# Mutating a minibinder against Riddle 2

Target, Riddle 2 from Anura: MEFWNKYSWTNLLVLALIFVTVDRIQSDDSMCPQDMVYGCKRICYSNCDNLNSTSEGCIEICKLGCDCKEGFVFQSKNSNTCVRPSSCKVSCPENMTFKPCNRFYRKTCSNRNTIMVPSEVCMPRCVCNDGYILSDARRCIKVNQCP

Starting binder: NLFKEVWKKLSKKQRKAVLAILRQIIKAIEKFANNPHMEEDFLQAKLYRLLRKLYRVLAPSGDPEKALKVVQKIQKKVYKRVQKVARRRRRRRQ

Here is the predicted structure of the unmutated complex.
């Protein structure tokens, strides 16, 4: 009798099914968890383990897959957990500090007096500590040791 | 070719978005070519964002696999151009 009431469990179940369907449509049916986006997946600077890389050029910028949303990286090479770069434990070379969002181009002994406009894009990377500058050997040396 | 197939299925708004993204890719590479202090890593970060946007515009037109193949072909051409520009920049510093 309660089960057949016009404003009973049947109406509530139909409304619940509608809300579940709407939530599913609104939450995107992609093959990715909610904190990820399907499509172009980063290869370079994609996880906490590769943020200290100094290699030039990335051969592949993206491939098909799930990637963390803007502003996030994977916690490790084989992780599906997205974290902010500020949460990464990054081992930087001597006299360098990890910056989760660096916009400044590297200063070297040859360009130390050049005024540089910051990049529109920030990158997580190791940068020389204050008072240090990048040598040709890619080590941070004190600025007064430039030739 | 595959780009023409995907392009034909795009709306006028989507086509405008694709052209704007391609123009931004070209401008980013030109800025790198003309700014000797700009590092390749920052160019790659910008290009990643643009290629991801490109995929998101192309994918709703039909087949996500075809859309990604188009993006990958564009990425390959972009990579070749970036390497050519990077070699010219190194020679000018030398």
């Amino acid at each position: 009798m309660e089960f057949w009431n016009k404003y009973s469990w049947t109406n509530l179940l139909v409304l619940a099914l509608i809300f579940v369907t709407v939530d599913r449509i609104q939450s995107d049916d992609s093959m990715c968890p909610q904190d990820m986006v399907y499509g172009c997946k980063r290869i370079c600077y994609s996880n906490c383990d590769n943020l200290n890389s100094t290699s030039e050029g990335c051969i592949e910028i993206c491939k098909l897959g799930c990637d963390c949303k803007e502003g996030f990286v994977f916690q490790s090479k084989n992780s599906n957990t997205c974290v902010r770069p500020s949460s990464c434990k990054v081992s930087c070379p001597e006299n360098m500090t990890f910056k989760p969002c660096n916009r400044f181009y590297r200063k070297t002994c040859s360009n130390r007096n050049t005024i540089m406009v910051p990049s529109e894009v920030c990158m997580p990377r190791c940068v020389c500590n204050d008072g240090y500058i990048l040598s040709d050997a890619r080590r941070c040396i004190k600025v007064n040791q430039c030739p | 070719n595959l780009f023409k197939e995907v392009w034909k299925k795009l709306s006028k708004k989507q086509r405008k978005a694709v052209l704007a993204i391609l123009r931004q890719i070209i401008k980013a590479i030109e800025k790198f070519a003309n700014n000797p202090h700009m590092e390749e890593d920052f160019l790659q970060a910008k290009l990643y964002r643009l290629l991801r946007k490109l995929y998101r515009v192309l994918a709703p037109s039909g087949d996500p696999e075809k859309a990604l193949k188009v993006v990958q072909k564009i990425q390959k051409k972009v990579y070749k151009r970036v390497q050519k520009v990077a070699r010219r920049r190194r020679r000018r510093r030398q």

All structures and binding effects here are computed, reflecting a model's judgment of the interface rather than any measurement.

## 1. Binder positions 42 and 68

With glycine in place of Phe42 and lysine in place of Leu68, the binder is predicted to bind far more weakly than the starting baseline. The model cannot place it reliably. Phe42 rests against target Tyr105, Met123 and Arg125, and Leu68 against target Leu64, so stripping away the ring and adding a charge could both hurt.

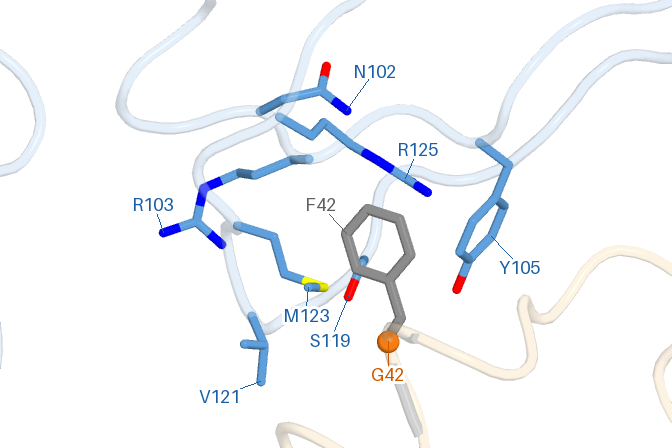
Glycine in place of Phe42, overlaid on the earlier pose near target Tyr105, Met123 and Arg125, with old side chains gray, new ones orange and target residues blue. Only one of the repeated predictions is pictured each time, with dashes for its possible hydrogen bonds; the description keeps to bonds found in a majority of the models.

## 2. Binder positions 42 and 44

Tyrosine in place of Phe42, with asparagine in place of Gln44, comes out ahead in the prediction and becomes the baseline. The ring still meets target Tyr105, Ser119, Met123 and Arg125, and now hydrogen-bonds to target Asn102, plausibly through its added hydroxyl. Asn44 gives up target Ile61 and only grazes Gly57 and Cys58. The binder also repositions, so neither mutation earns sole credit.

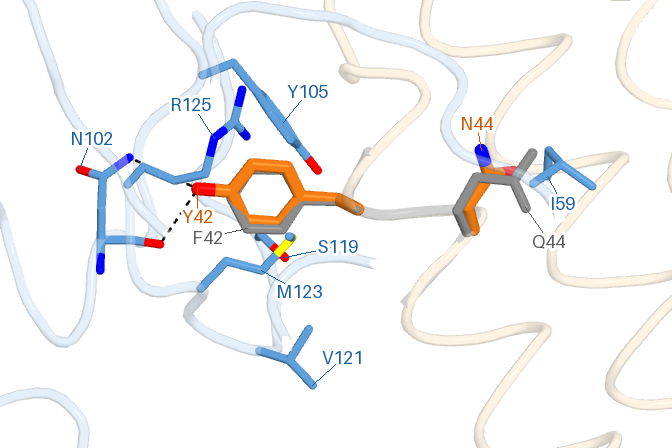
Tyrosine and asparagine in place of Phe42 and Gln44, near target Asn102, Tyr105 and Ile59.

## 3. Binder positions 7 and 44

Serine in place of both Trp7 and Asn44 makes binding less likely, by the model. Ser44 gains hydrogen bonds to the backbone of target Cys58 and Ile59, but binder Asp41 and Tyr48 lose backbone bonds elsewhere. Trp7 has no lasting target contact, though it may support the binder's fold.

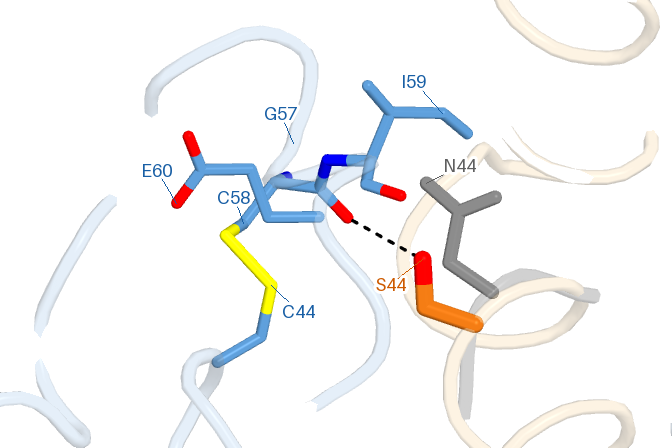
Serine in place of Asn44, near target Cys58 and Ile59.

## 4. Binder positions 23 and 39

The variant with lysine in place of Arg23 and alanine in place of Glu39 is predicted to bind more weakly. Glu39 forms salt bridges with target Arg106 and Arg125 and hydrogen-bonds to the Arg106 backbone. Alanine can do neither, and the binder docks differently. Position 23 stays out of the interface, making the lost carboxylate the likelier cause.

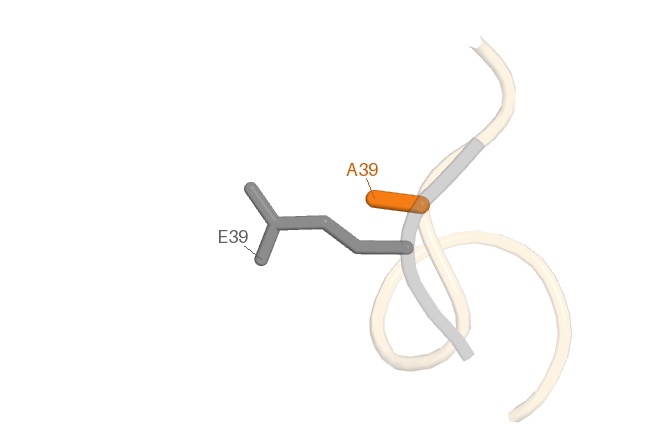
Alanine in place of Glu39, with no target residue near enough to draw.

## 5. Binder positions 37 and 38

Valine in place of His37 and leucine in place of Met38 leave the variant behind in the prediction. Leu38 preserves the contact with target Tyr105. Val37 still touches target Met116 but cannot make histidine's hydrogen bonds to target Asn111 and Thr114, which may explain the setback.

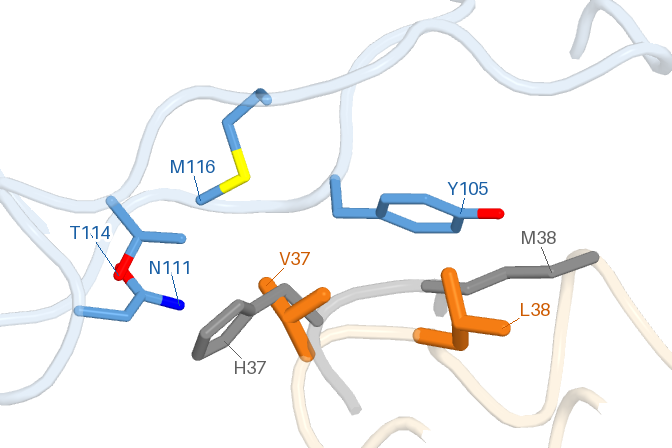
Valine and leucine in place of His37 and Met38, near target Tyr105, Asn111, Thr114 and Met116.

## 6. Binder positions 4 and 39

Given tyrosine in place of Lys4 and valine in place of Glu39, the binder is far less likely to bind, by the model. No dependable docking emerges. Lys4 has no regular target partner, so suspicion falls on valine, which offers the target's arginines no opposite charge.

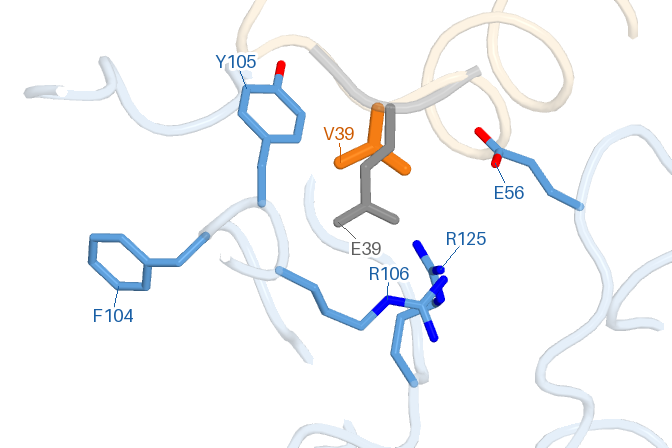
Valine in place of Glu39, overlaid on the earlier pose near target Arg106 and Arg125.

## 7. Binder positions 42 and 56

Isoleucine in place of Tyr42, with glutamine in place of Arg56, is predicted to weaken binding. Ile42 still meets target Tyr105, Ser119 and Met123, but loses Arg125 and the hydrogen bonds to Asn102. Position 56 only skims the target in either form, suggesting that the phenol ring is the greater loss.

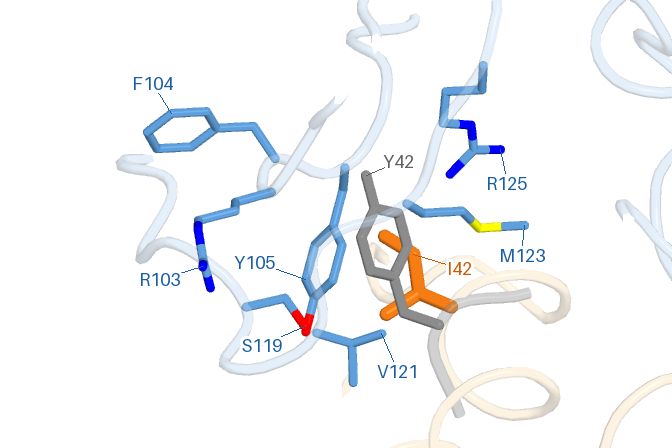
Isoleucine in place of Tyr42, near target Tyr105, Ser119 and Met123.

## 8. Binder positions 23 and 56

Leucine in place of Arg23 and threonine in place of Arg56 leave predicted binding about the same, and the baseline stands. Neither new residue holds on to the target. Arg56's glancing contacts with target Val37 and Tyr38 appear dispensable.

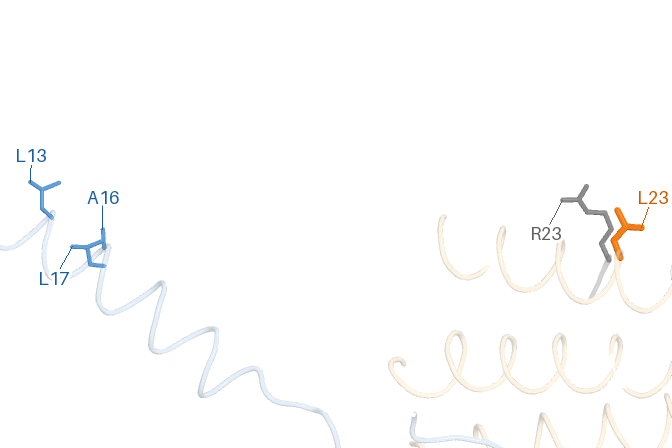
Leucine in place of Arg23, near target Leu13, Ala16 and Leu17.

## 9. Binder positions 7 and 39

The variant carrying tyrosine in place of Trp7 and leucine in place of Glu39 comes out far behind in the prediction. Position 7 remains outside the interface, while Leu39 loses its hold on the target. Its loop neighbors His37 and Met38 also let go of target Met116 and Tyr105, suggesting that glutamate anchors this stretch.

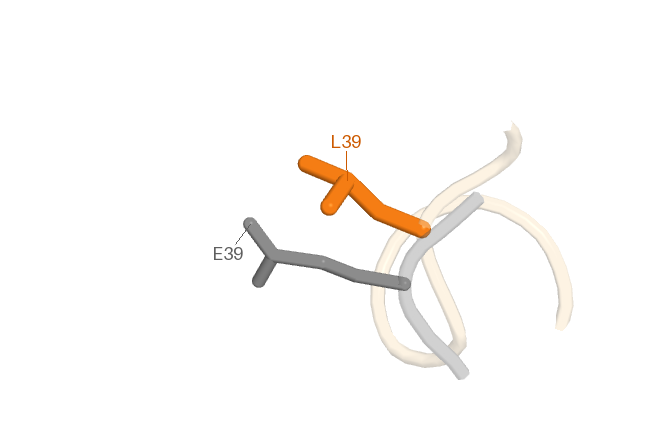
Leucine in place of Glu39, with no target residue within drawing range.

## 10. Binder positions 38 and 51

With tryptophan in place of Met38 and proline in place of Leu51, predicted binding is much weaker. The complex cannot be modelled with confidence. Tryptophan may crowd target Tyr105, which Met38 touches. Leu51 does not engage the target, but proline there could break helix 3, which carries much of the interface.

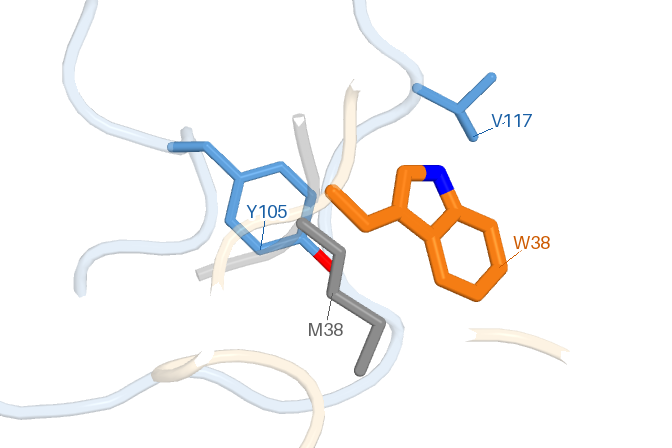
Tryptophan in place of Met38, overlaid on the earlier pose near target Tyr105 and Val117.

## 11. Binder positions 13 and 27

Tyrosine in place of Lys13, with arginine in place of Lys27, comes out about level in the prediction and is not kept. Both sit on helix 2 without persistent target contact before or after, consistent with the lack of effect.

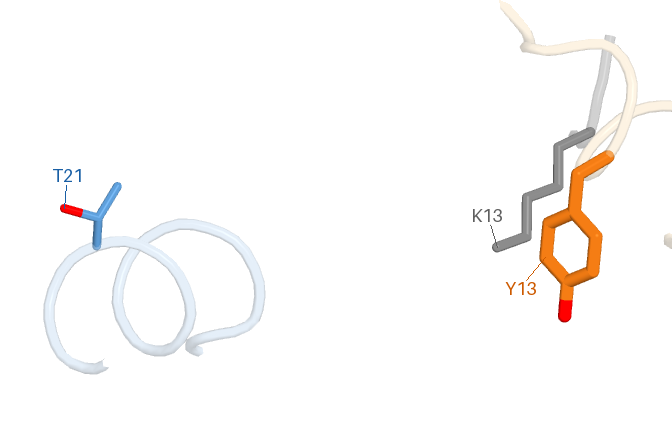
Tyrosine in place of Lys13, near target Thr21.

## 12. Binder positions 39 and 42

Aspartate in place of Glu39 and tryptophan in place of Tyr42 make binding much less likely, by the model. Asp39 keeps the charge but only brushes target Arg106, apparently too short to sustain the salt bridges. Trp42 lies against target Tyr105 and Met123 without bonding to Asn102. Either change could be responsible.

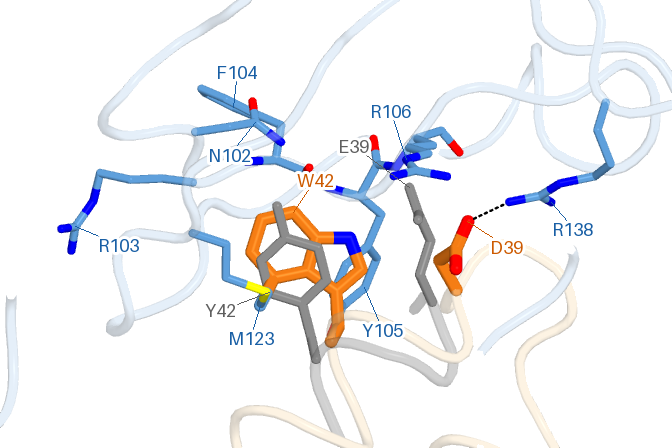
Aspartate and tryptophan in place of Glu39 and Tyr42, near target Asn102, Tyr105 and Arg106.

## 13. Binder positions 27 and 44

Isoleucine in place of Lys27, with aspartate in place of Asn44, falls behind in the prediction. Position 27 stays clear of the target, and Asp44 just grazes target Ile59. Binder Arg52 loses its hydrogen bond to the target's Cys40 backbone, but the mutated residues' own contacts do not explain the result.

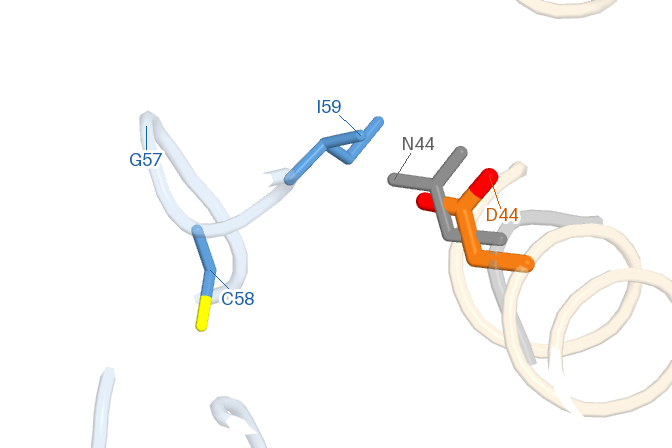
Aspartate in place of Asn44, near target Gly57, Cys58 and Ile59.

## 14. Binder positions 38 and 46

With glutamate in place of Met38 and leucine in place of Lys46, the variant is predicted to bind more tightly and becomes the baseline. Glu38 stays against target Tyr105, where nearby arginines may welcome its charge. Leu46 trades a salt bridge with target Glu120 for hydrophobic contact with Val121. Either could help, although binder Asp41 loses its hydrogen bond to target Tyr45.

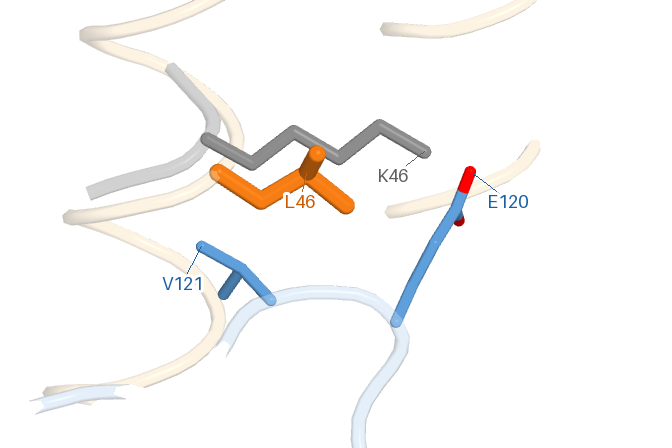
Leucine in place of Lys46, near target Glu120 and Val121.

## 15. Binder positions 41 and 55

Glutamate in place of Asp41 and phenylalanine in place of Tyr55 make binding more likely, by the model, and both carry forward. Glu41 keeps the salt bridge with target Arg125 and restores the hydrogen bond to Tyr45, perhaps through its longer reach, while avoiding Asp41's close approach to the like-charged target Glu56. Phe55 retains target Gly39 and Leu64, so the hydroxyl seems unnecessary. Binder Glu39 now bridges to target Arg125 but not Arg106.

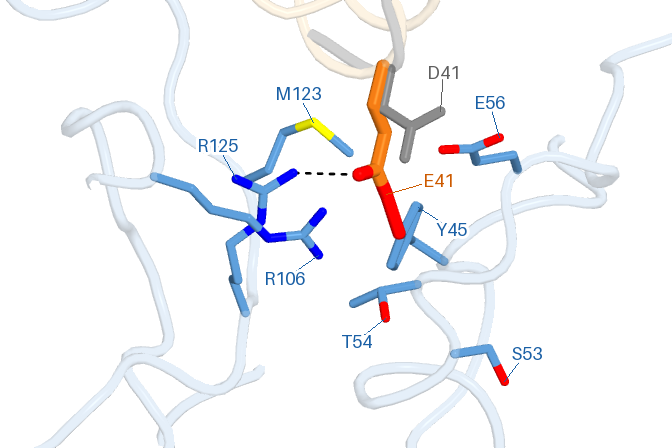
Glutamate in place of Asp41, near target Tyr45, Glu56 and Arg125.

## 16. Binder positions 39 and 42

Asparagine in place of Glu39, with leucine in place of Tyr42, is predicted to bind far more weakly. Neutral Asn39 touches target Tyr105 but loses Arg106 and Arg125. Leu42 keeps target Ser119 and Met123 but cannot bond to Asn102. Both losses probably contribute.

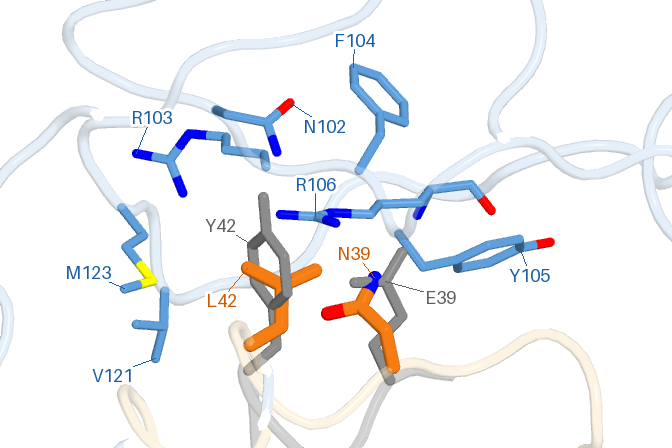
Asparagine and leucine in place of Glu39 and Tyr42, near target Asn102, Tyr105 and Arg106.

## What the predictions favor

Variant 15 is the best overall, combining Glu38, Glu41, Tyr42, Asn44, Leu46 and Phe55. It comes out far ahead of the start in the prediction, with a confidently modelled interface.

Final binder: NLFKEVWKKLSKKQRKAVLAILRQIIKAIEKFANNPHEEEEYLNALLYRLLRKLFRVLAPSGDPEKALKVVQKIQKKVYKRVQKVARRRRRRRQ

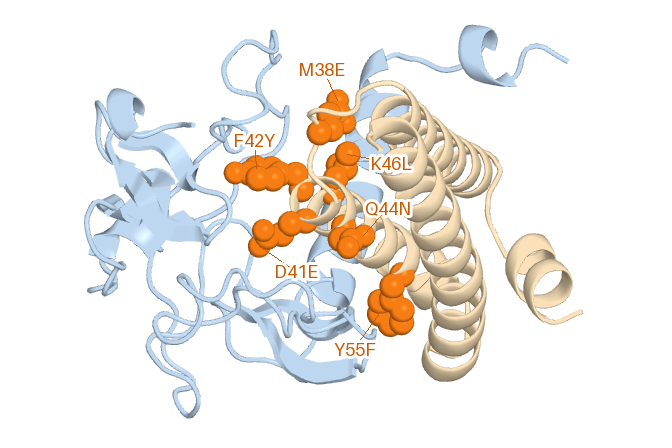
The final complex, with the target pale blue, the binder pale orange and mutated side chains as orange spheres.

The predictions favor long acidic side chains at binder positions 39 and 41, facing target Arg125, and tyrosine at 42, which combines ring contact with hydrogen bonds to target Asn102. A polar His37 appears useful, and Glu38 fits beside target Tyr105. Leu46 accompanies a gain, though its contact with target Val121 does not persist in the final model.

Farther along the interface, binder Arg49 and Arg52 pair with target Glu70 and Asp67, Tyr48, Gln72 and Gln75 bond to the target's backbone, and hydrophobic Phe55 and Leu68 cover target Leu64. Most of these are never varied.

The predictions argue against shortening or neutralizing Glu39, replacing Tyr42 with an aliphatic residue or tryptophan, putting serine or aspartate at 44, and introducing proline into helix 3. Because mutations come in pairs throughout, each single-residue preference remains an inference.